# Antibody Recognition of a Pseudonocardiaceae Carrier Domain

Target, carrier domain-containing protein from Pseudonocardiaceae: MSDNNLAAKVDLTLVDEVEEMVRNTAQLICAEQPDVPEPQSLMDLDSFSMVQILLELENTTGMQLLERFENFREGETFRDLAAFVVTLAAEDDAAAAAGEQPDTPAGAQDPARN

Starting binder, an antibody Fv with heavy and light variable chains: VH: QVQLQHSGGGLEQPGGSLRISCAASGFTIRNSVMSWVRQAPGKGLQWVSTIIVRISTVHYADSVRGRFTVSRDTSKNMVYLQMNSLRVEDTALYYCVKNENNRNFWGQGTLVTVSS VL: DIQMTQSPATLSVSPGETVTLSCRASQSINRFLAWYRHKAGQAPMILVSGASSRASGAPARFSGSGYGTEFTLTITSLQSEDFAVYYCLQYNDFNLTFGQGTKVEVK

Folding the sequences together gives this model.
Amino acid sequence: MSDNNLAAKVDLTLVDEVEEMVRNTAQLICAEQPDVPEPQSLMDLDSFSMVQILLELENTTGMQLLERFENFREGETFRDLAAFVVTLAAEDDAAAAAGEQPDTPAGAQDPARN
Amino acid sequence: QVQLQHSGGGLEQPGGSLRISCAASGFTIRNSVMSWVRQAPGKGLQWVSTIIVRISTVHYADSVRGRFTVSRDTSKNMVYLQMNSLRVEDTALYYCVKNENNRNFWGQGTLVTVSS
Amino acid sequence: DIQMTQSPATLSVSPGETVTLSCRASQSINRFLAWYRHKAGQAPMILVSGASSRASGAPARFSGSGYGTEFTLTITSLQSEDFAVYYCLQYNDFNLTFGQGTKVEVK
Repeated sequence: MSDNNLAAKVDLTLVDEVEEMVRNTAQLICAEQPDVPEPQSLMDLDSFSMVQILLELENTTGMQLLERFENFREGETFRDLAAFVVTLAAEDDAAAAAGEQPDTPAGAQDPARN
Repeated sequence: QVQLQHSGGGLEQPGGSLRISCAASGFTIRNSVMSWVRQAPGKGLQWVSTIIVRISTVHYADSVRGRFTVSRDTSKNMVYLQMNSLRVEDTALYYCVKNENNRNFWGQGTLVTVSS
Repeated sequence: DIQMTQSPATLSVSPGETVTLSCRASQSINRFLAWYRHKAGQAPMILVSGASSRASGAPARFSGSGYGTEFTLTITSLQSEDFAVYYCLQYNDFNLTFGQGTKVEVK
């Protein structure tokens, strides 16, 4: 595989870079459906699109986002979501430095999960 | 090519239990949102449940909440609908649906009949 | 739950006619409305999504419009396969809700 790991290039402490990543991800998810207008804000997205965008962001960043998204009910813009991601990345870094387990344990809830 | 194959339908008595299955091919269900939709004889389409497969979060229609349970096995690429405390009004053709933001892919459906 | 109301319940028409079907939502669903054609013995076929975007593979005679709470599907020059039941579906949230259907039948 000769592609660049674009996730390794995004600085999750820089909201401008994260916002660009979020916007590009939303545009990519919506571009897969011809005839769907390009989204200009989170208000242009249905719940199914939002899940797809969050899952793609997880793939790109290695973060757990989908389970934590309920705490993001008031954001309207791509920058609002970017700020949320920056905050969560900082929390994950602080937890790792302190040796704490994440608040949202991945894979611990259901042995049939794969 | 997205395909959804049903199994497990049949006849049950009121108060009984039945599990129906949906086997997916052409995509991996782990990163999908999947739904069950049913149609009773002579009636319209009725949503039953939606699962966000990765996190196993399930939303249920009021008419089935507490009686039906959706589960999945990502290693087998399967989604299940466990139907307990069956009622005559649960008689329907049950469809498994893969949800996307602007379209859905439907299986062929499997018939569940509840009668005494 | 968001309630979807379709009208008319039944429409008796001849092949070649143009018809308009209506769908009303109990609260705003933005543009997140789809139209399906459902013929007995087949899975529902998506015709329109996003209120006005014709789905891939849907015939050009189908067009949708609307925003918020009021939506329409127009079918020009009805063909034999168009005598079926039509459903609107809101997908604004995960609690998908269908309208009760409009049956289009031959006069």

Residues are numbered sequentially along each chain, not by an antibody scheme. Both the structures and the binding outcomes described here were computed; none was measured in a laboratory.

## The site on the carrier domain

The binder sat over a ridge of the target centered on Phe48, with Ser47, Ser49 and Val51 beside it. An acidic, partly greasy helical face (Leu55, Glu58, Leu66, Glu67) lay to one side, and a loop running from Gln33 to Asp46 lay to the other. In the starting model, heavy Val33, heavy Asn99 and light Phe94 all touched target Phe48, heavy Arg54 paired with target Glu58, and light Phe32 rested on target Leu45 and Asp46.

Each variant below was compared with the running best, at first the starting design. A variant predicted to bind better took over that role, and its swaps were carried forward; otherwise the running best stood.

## Light-chain aromatics and their neighbors

Relative to the running best, light F32I together with light S53D was predicted to make a poorer binder of the target. Light Phe32, in CDR-L1, had covered target Leu45 and Asp46; Ile32 kept only Asp46. In CDR-L2, light Ser53 had grazed target Asp35 and Val36, and Asp53 settled against Val36. The lost aromatic surface may have mattered, though the pair does not separate the two swaps.

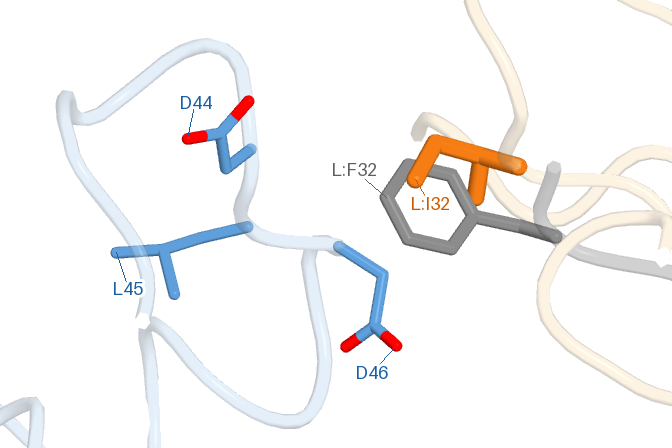
Light F32I, with the old side chain in gray, the new one in orange and target Asp44, Leu45 and Asp46 in blue. Each close-up shows one of several predicted models, with close polar atoms joined by dashes; some don't hold up in repeat predictions, and the text doesn't count them.

Were the binder to take on heavy T50S and light F94L, the computed result would be a large loss of binding. Light Phe94, in CDR-L3, had lain across target Ser47, Phe48 and Val51, while heavy Thr50, in CDR-H2, only brushed Phe48. The variant's placement was too uncertain for its new contacts to be read. Leu is greasy but lacks an aromatic ring, a plausible though unisolated reason for the loss.

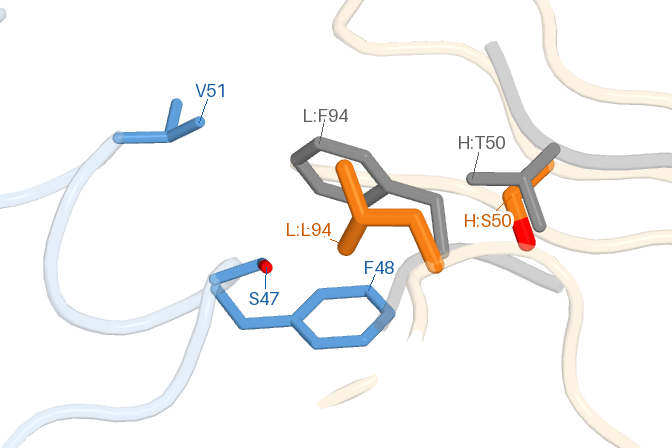
Light F94L and heavy T50S, with the variant laid onto the earlier design's pose near target Ser47, Phe48 and Val51.

## The heavy-chain loops over Phe48 and Ser49

The binder with heavy N101H was predicted to match the running best, more or less. Asn101, in CDR-H3, had hydrogen-bonded to target Ser49 and lain against it. His101 stayed against Ser49, reached Cys30 and made a hydrogen bond to Gln52 through its own backbone, while light Arg31 lost its bond to the backbone of target Asp44. These gains and losses may have roughly cancelled. The swap was not carried forward.

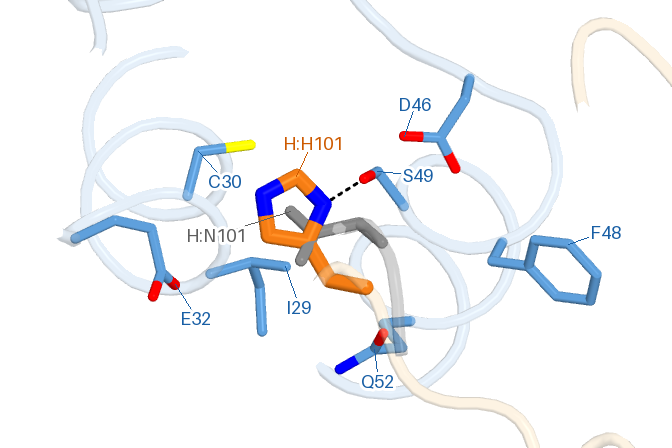
Heavy N101H among target Ile29, Cys30, Glu32, Asp46, Phe48, Ser49 and Gln52.

Bearing the heavy V33Y and light D93K substitutions, the binder was predicted to bind the target much less strongly. Heavy Val33, in CDR-H1, had nestled against target Phe48 and Val51; light Asp93, in CDR-L3, had made only slight contact with Ser47 and Phe48. No reliable view of the new contacts emerged. Tyr is far bulkier than Val and may have crowded the site, but the reversed charge at light position 93 was changed alongside it.

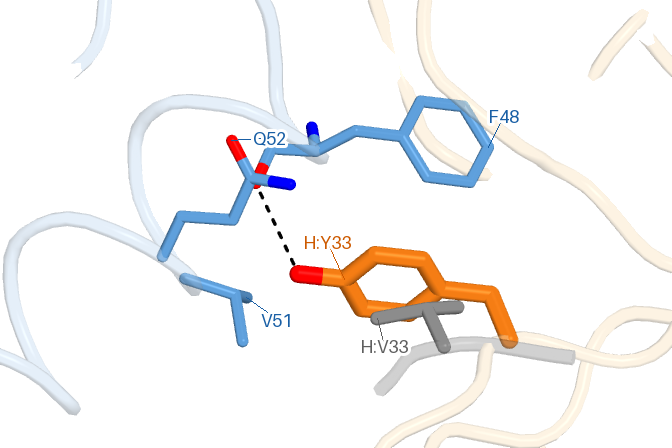
Heavy V33Y beside target Phe48, Val51 and Gln52.

Heavy N99L and heavy N101R together appeared, in the computation, to impair binding to the target severely. Both residues lie in CDR-H3, where Asn99 had rested on target Phe48 and Asn101 had bonded to Ser49. The model could not place the altered loop dependably. Two compact polar side chains had become a greasy one and a long charged one, which may have been hard to fit; which did more harm is unknown.

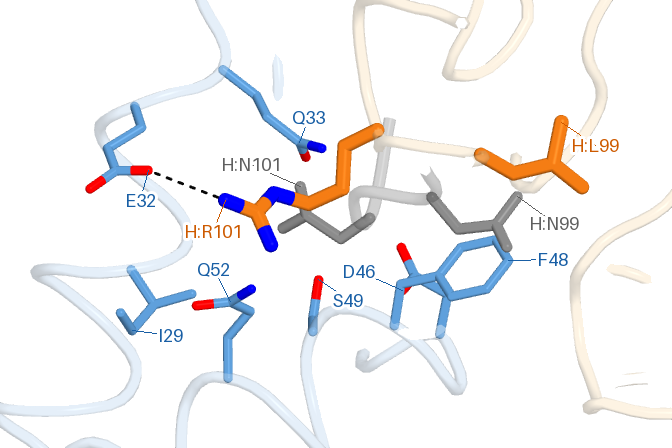
Heavy N99L and N101R near target Ile29, Glu32, Gln33, Asp46, Phe48, Ser49 and Gln52.

Relative to the running best, heavy N31G with heavy N99L was predicted to make a poorer binder of the target. Asn31, in CDR-H1, had only skimmed target Leu55, while Asn99 had its contact with Phe48. The new arrangement was again too doubtful to interpret. Gly31 has no side chain to offer Leu55, but that contact was slight, and Leu99 was present as well.

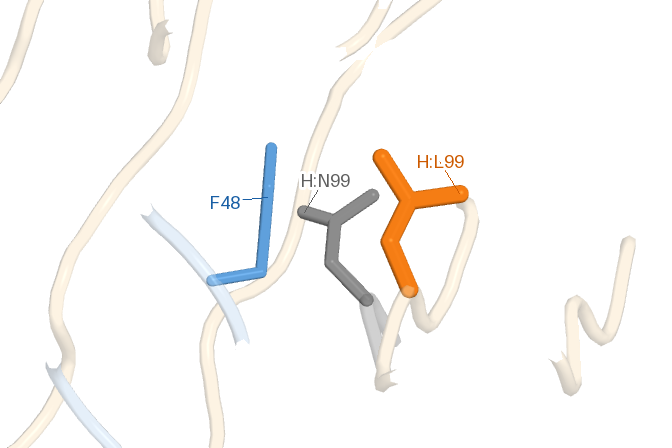
Heavy N99L facing target Phe48.

## The acidic helical face

Were the binder to take on heavy V33I and heavy R54Q, the computed result would be a large loss of binding. Val33 had touched target Phe48 and Val51, and Arg54, in CDR-H2, had formed a salt bridge with Glu58. The variant's contacts could not be trusted. Gln carries no charge and cannot replace a salt bridge, which probably contributed, although Ile33 was not tested separately.

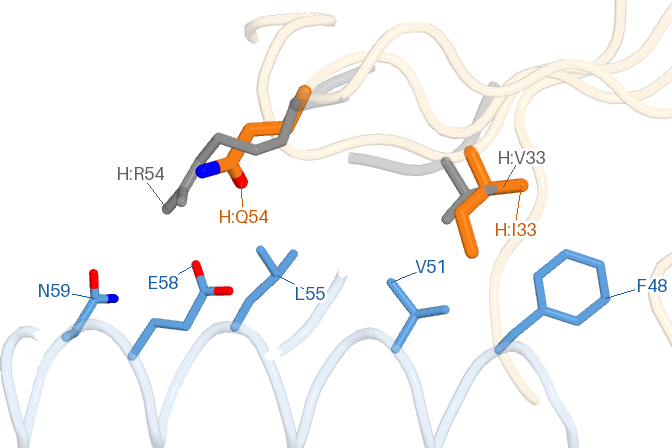
Heavy V33I and R54Q near target Phe48, Val51, Leu55, Glu58 and Asn59.

The binder with heavy R30L and heavy N31I was predicted to underperform the running best. Both positions are in CDR-H1. Arg30 had made a marginal contact with target Asn114, and Leu30 made no lasting one; Ile31 touched Leu55 as faintly as Asn31 had. Such small changes do not account for the result.

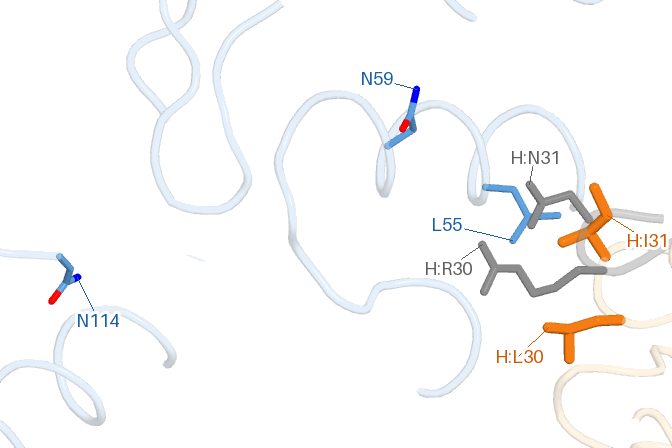
Heavy R30L and N31I near target Leu55, Asn59 and Asn114.

## The far end of CDR-H3 and the residues around it

Bearing the heavy R103S substitution, the binder was predicted to bind the target more strongly, and Ser103 was carried forward. Neither Arg103 nor Ser103, toward the end of CDR-H3, held a steady contact with the target. The differences lay elsewhere: heavy Asn31 now rested on Leu55, heavy Arg54 paired with Glu67, and the side chain of heavy Asn102 bonded to the backbone of Glu32. Replacing a long charged residue with a small one may have let its neighbors settle better.

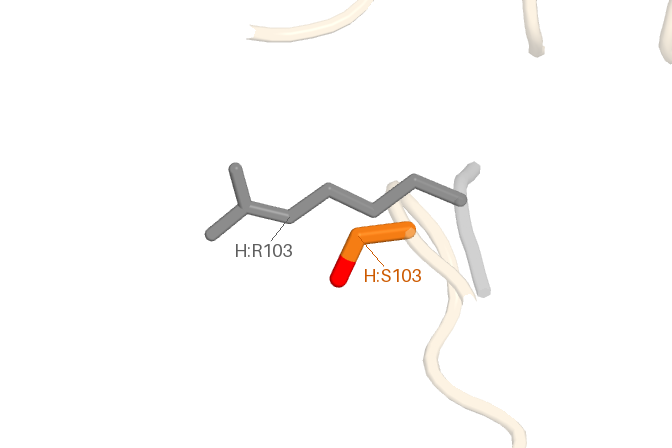
Heavy R103S, with no target residue close enough to be drawn.

Light D93E appeared, in the computation, to impair binding to the target. Asp93 and Glu93 both made only light contact with Ser47 and Phe48. Light Asn92 gained a backbone-to-backbone hydrogen bond with Ser47, but heavy Asn101 lost its bond to Ser49, heavy Asn102 its contact with Glu32, and light Asn30 its bond to the backbone of Met43. Glu has the same charge as Asp but is longer, and that extra length may have disturbed the surroundings.

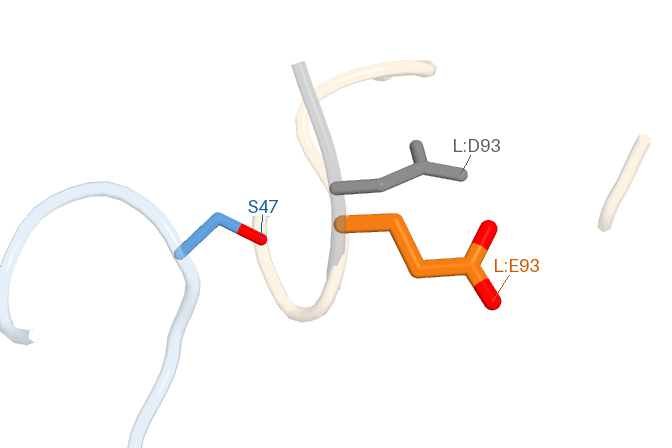
Light D93E beside target Ser47.

Relative to the running best, heavy N31L with heavy V33S was predicted to make a much poorer binder of the target. Asn31 had rested on target Leu55, and Val33 on Phe48 and Val51. The new contacts could not be resolved. Ser is smaller and more polar than Val, so a weaker greasy contact is a likely factor, with the share due to Leu31 unknown.

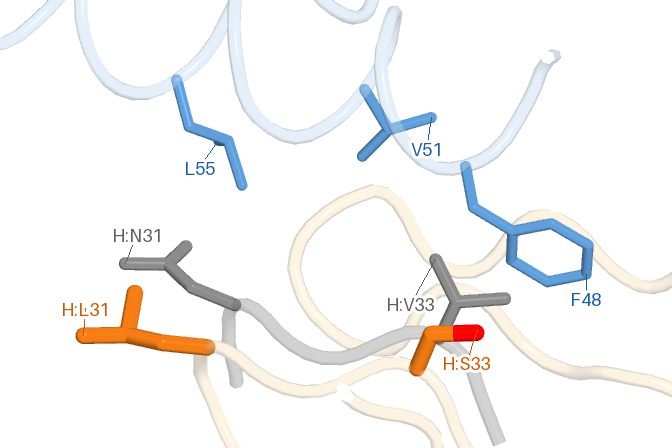
Heavy N31L and V33S, with the variant laid onto the earlier design's pose near target Phe48, Val51 and Leu55.

Were the binder to take on heavy N101H and light S53I, the computed result would be a loss of binding. In the running best, Asn101 bonded to Ser49 and to the backbone of Ile29, and its own backbone bonded to Gln33 and Gln52. His101 bonded instead to Glu32, Asp46 and Ser49, keeping only the backbone bond to Gln52. Light Ser53 had touched Gln33 and bonded to the backbone of Pro34; Ile53 merely leaned on Val36. Heavy Arg54 also lost its salt bridge with Glu67. Ile cannot form the side-chain hydrogen bond that Ser made, one possible cause among several.

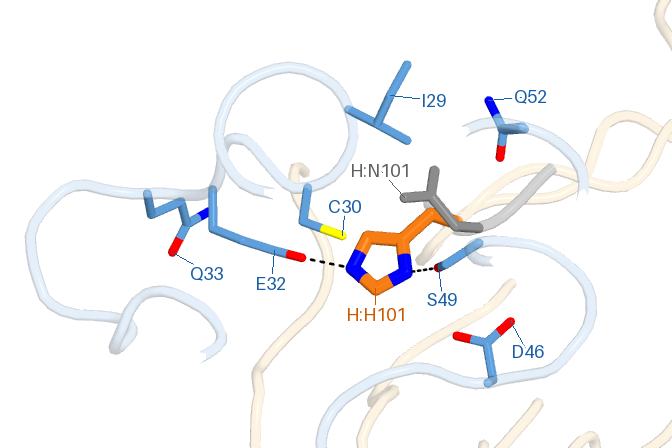
Heavy N101H among target Ile29, Cys30, Glu32, Gln33, Asp46, Ser49 and Gln52.

The binder with heavy N99G and light F32Y was predicted to underperform the running best by a wide margin. Asn99 had rested on target Phe48, and light Phe32 on Asp44, Leu45 and Asp46. Neither replacement could be placed with assurance. Gly99 has no side chain to cover Phe48, which may have hurt, but Tyr32 also added a polar hydroxyl to a greasy ring.

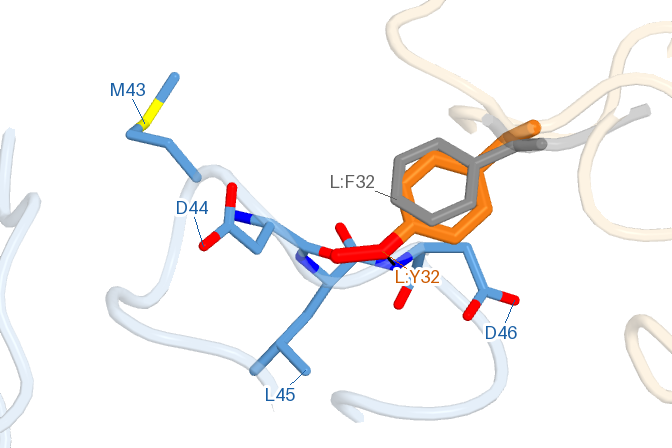
Light F32Y near target Met43, Asp44, Leu45 and Asp46.

## The light-chain rim

Bearing the light R54G and light N92T substitutions, the binder was predicted to bind the target more strongly, and both swaps were carried forward. In CDR-L2, Arg54 and Gly54 alike just grazed target Pro34. In CDR-L3, Asn92 had bonded to Ser47 through its backbone, whereas Thr92 lightly touched Asp46 and Ser47. Heavy Asn101 also lost its bond to Ser49. The listed contacts thus do not explain the gain, nor which swap supplied it.

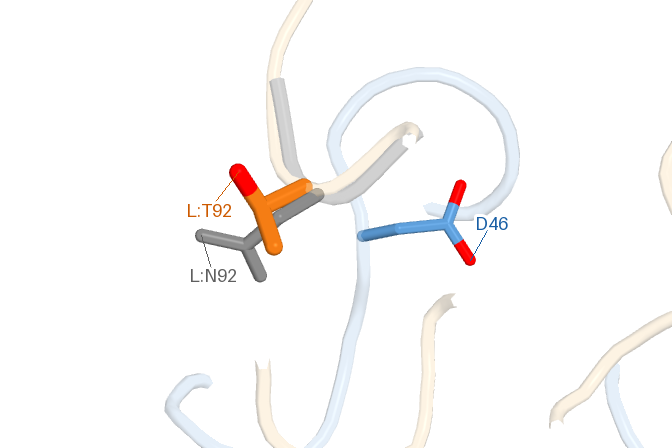
Light N92T near target Asp46, with the old binder laid onto the new pose.

Light T92L and light D93E together appeared, in the computation, to impair binding to the target. Leu92 gained backbone hydrogen bonding with Ser47, and heavy Asn101 regained its contact with Ser49. Against this, Asn101 drew away from Gln33, as did light Ser53, and light Ser49 lost its bond to Gln33. Loosened contact around Gln33 may have outweighed the gains.

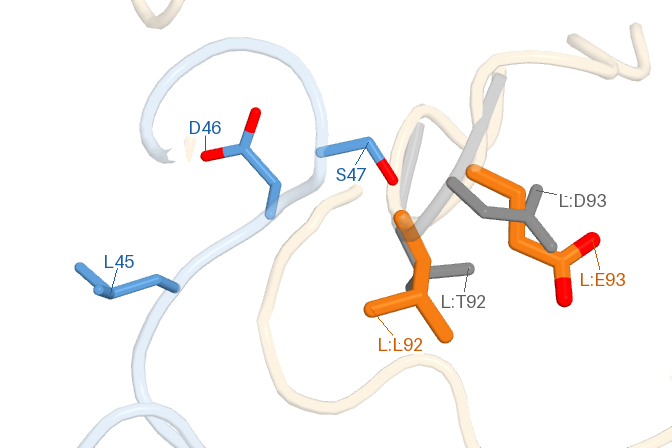
Light T92L and D93E near target Leu45, Asp46 and Ser47.

Relative to the running best, light D93E with light L96Y was predicted to make a better binder of the target, and both swaps were kept. Glu93 only skimmed Ser47, and Tyr96, also in CDR-L3, touched Phe48 more lightly than Leu96 had. Heavy Asn101, however, gained a hydrogen bond to Glu32 and contact with Phe48, and light Arg31 bonded to Gln33. Heavy Val33 lost Val51, and Asn101 lost its backbone bond to Gln52. The larger Tyr may have helped indirectly, by shifting its neighbors; it was not tested alone.

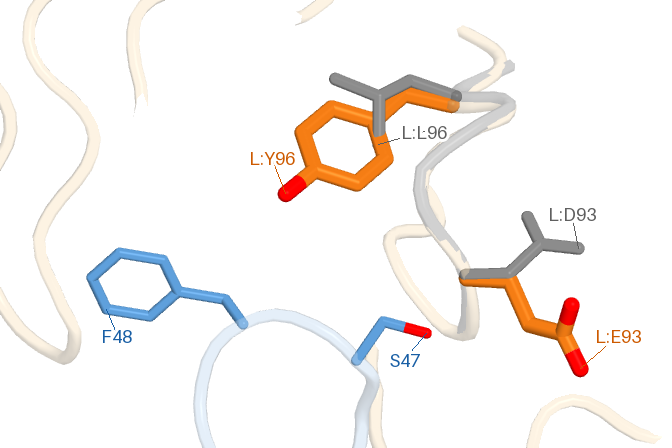
Light D93E and L96Y near target Ser47 and Phe48.

## The assembled interface

That last variant was the overall best, predicted to bind far more strongly than the starting design. It carried heavy R103S and light R54G, N92T, D93E and L96Y.

Final binder, heavy and light variable chains: VH: QVQLQHSGGGLEQPGGSLRISCAASGFTIRNSVMSWVRQAPGKGLQWVSTIIVRISTVHYADSVRGRFTVSRDTSKNMVYLQMNSLRVEDTALYYCVKNENNSNFWGQGTLVTVSS VL: DIQMTQSPATLSVSPGETVTLSCRASQSINRFLAWYRHKAGQAPMILVSGASSGASGAPARFSGSGYGTEFTLTITSLQSEDFAVYYCLQYTEFNYTFGQGTKVEVK

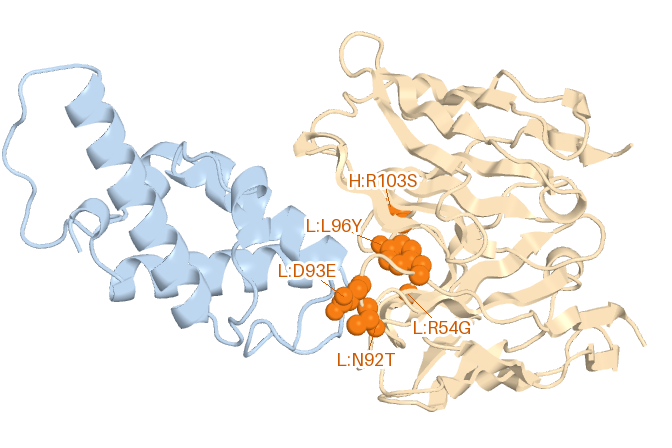
The whole final complex, with the target in pale blue, the binder in pale orange and the side chains that differ from the start as orange spheres.

## What this target wants from a binder

The predictions favored a snug, mostly greasy cover over target Phe48. Heavy Val33 suited it as a small hydrophobic residue: Tyr, Ile and Ser all appeared in heavily losing variants, though always with a second swap. Light Phe94 and Phe32 were best left aromatic, with Phe32 unmodified, since Ile and Tyr there both came in losing pairs. Heavy Asn99 was best kept as a compact polar residue rather than Leu or Gly, with the same caution.

On the acidic face, a positive charge at heavy position 54 was favored, reaching Glu58 and Glu67 in the final model. Heavy Asn31 beside Leu55 was better left alone, as Gly, Ile and Leu all came in losing pairs. Around Gln33 and Ser49, polar residues fitted: heavy Asn101 tolerated His in the starting design, but not in company with light S53I, and light Ser53 looked preferable to Asp or Ile.

Residues with little direct contact still counted. A small Ser was favored over Arg at heavy position 103. Light Glu93 lost alone and beside Leu92, but gained beside Tyr96, so these neighbors are best chosen together. The choices to avoid were bulk or polarity at heavy Val33, loss of charge at heavy Arg54, and loss of the light-chain aromatics.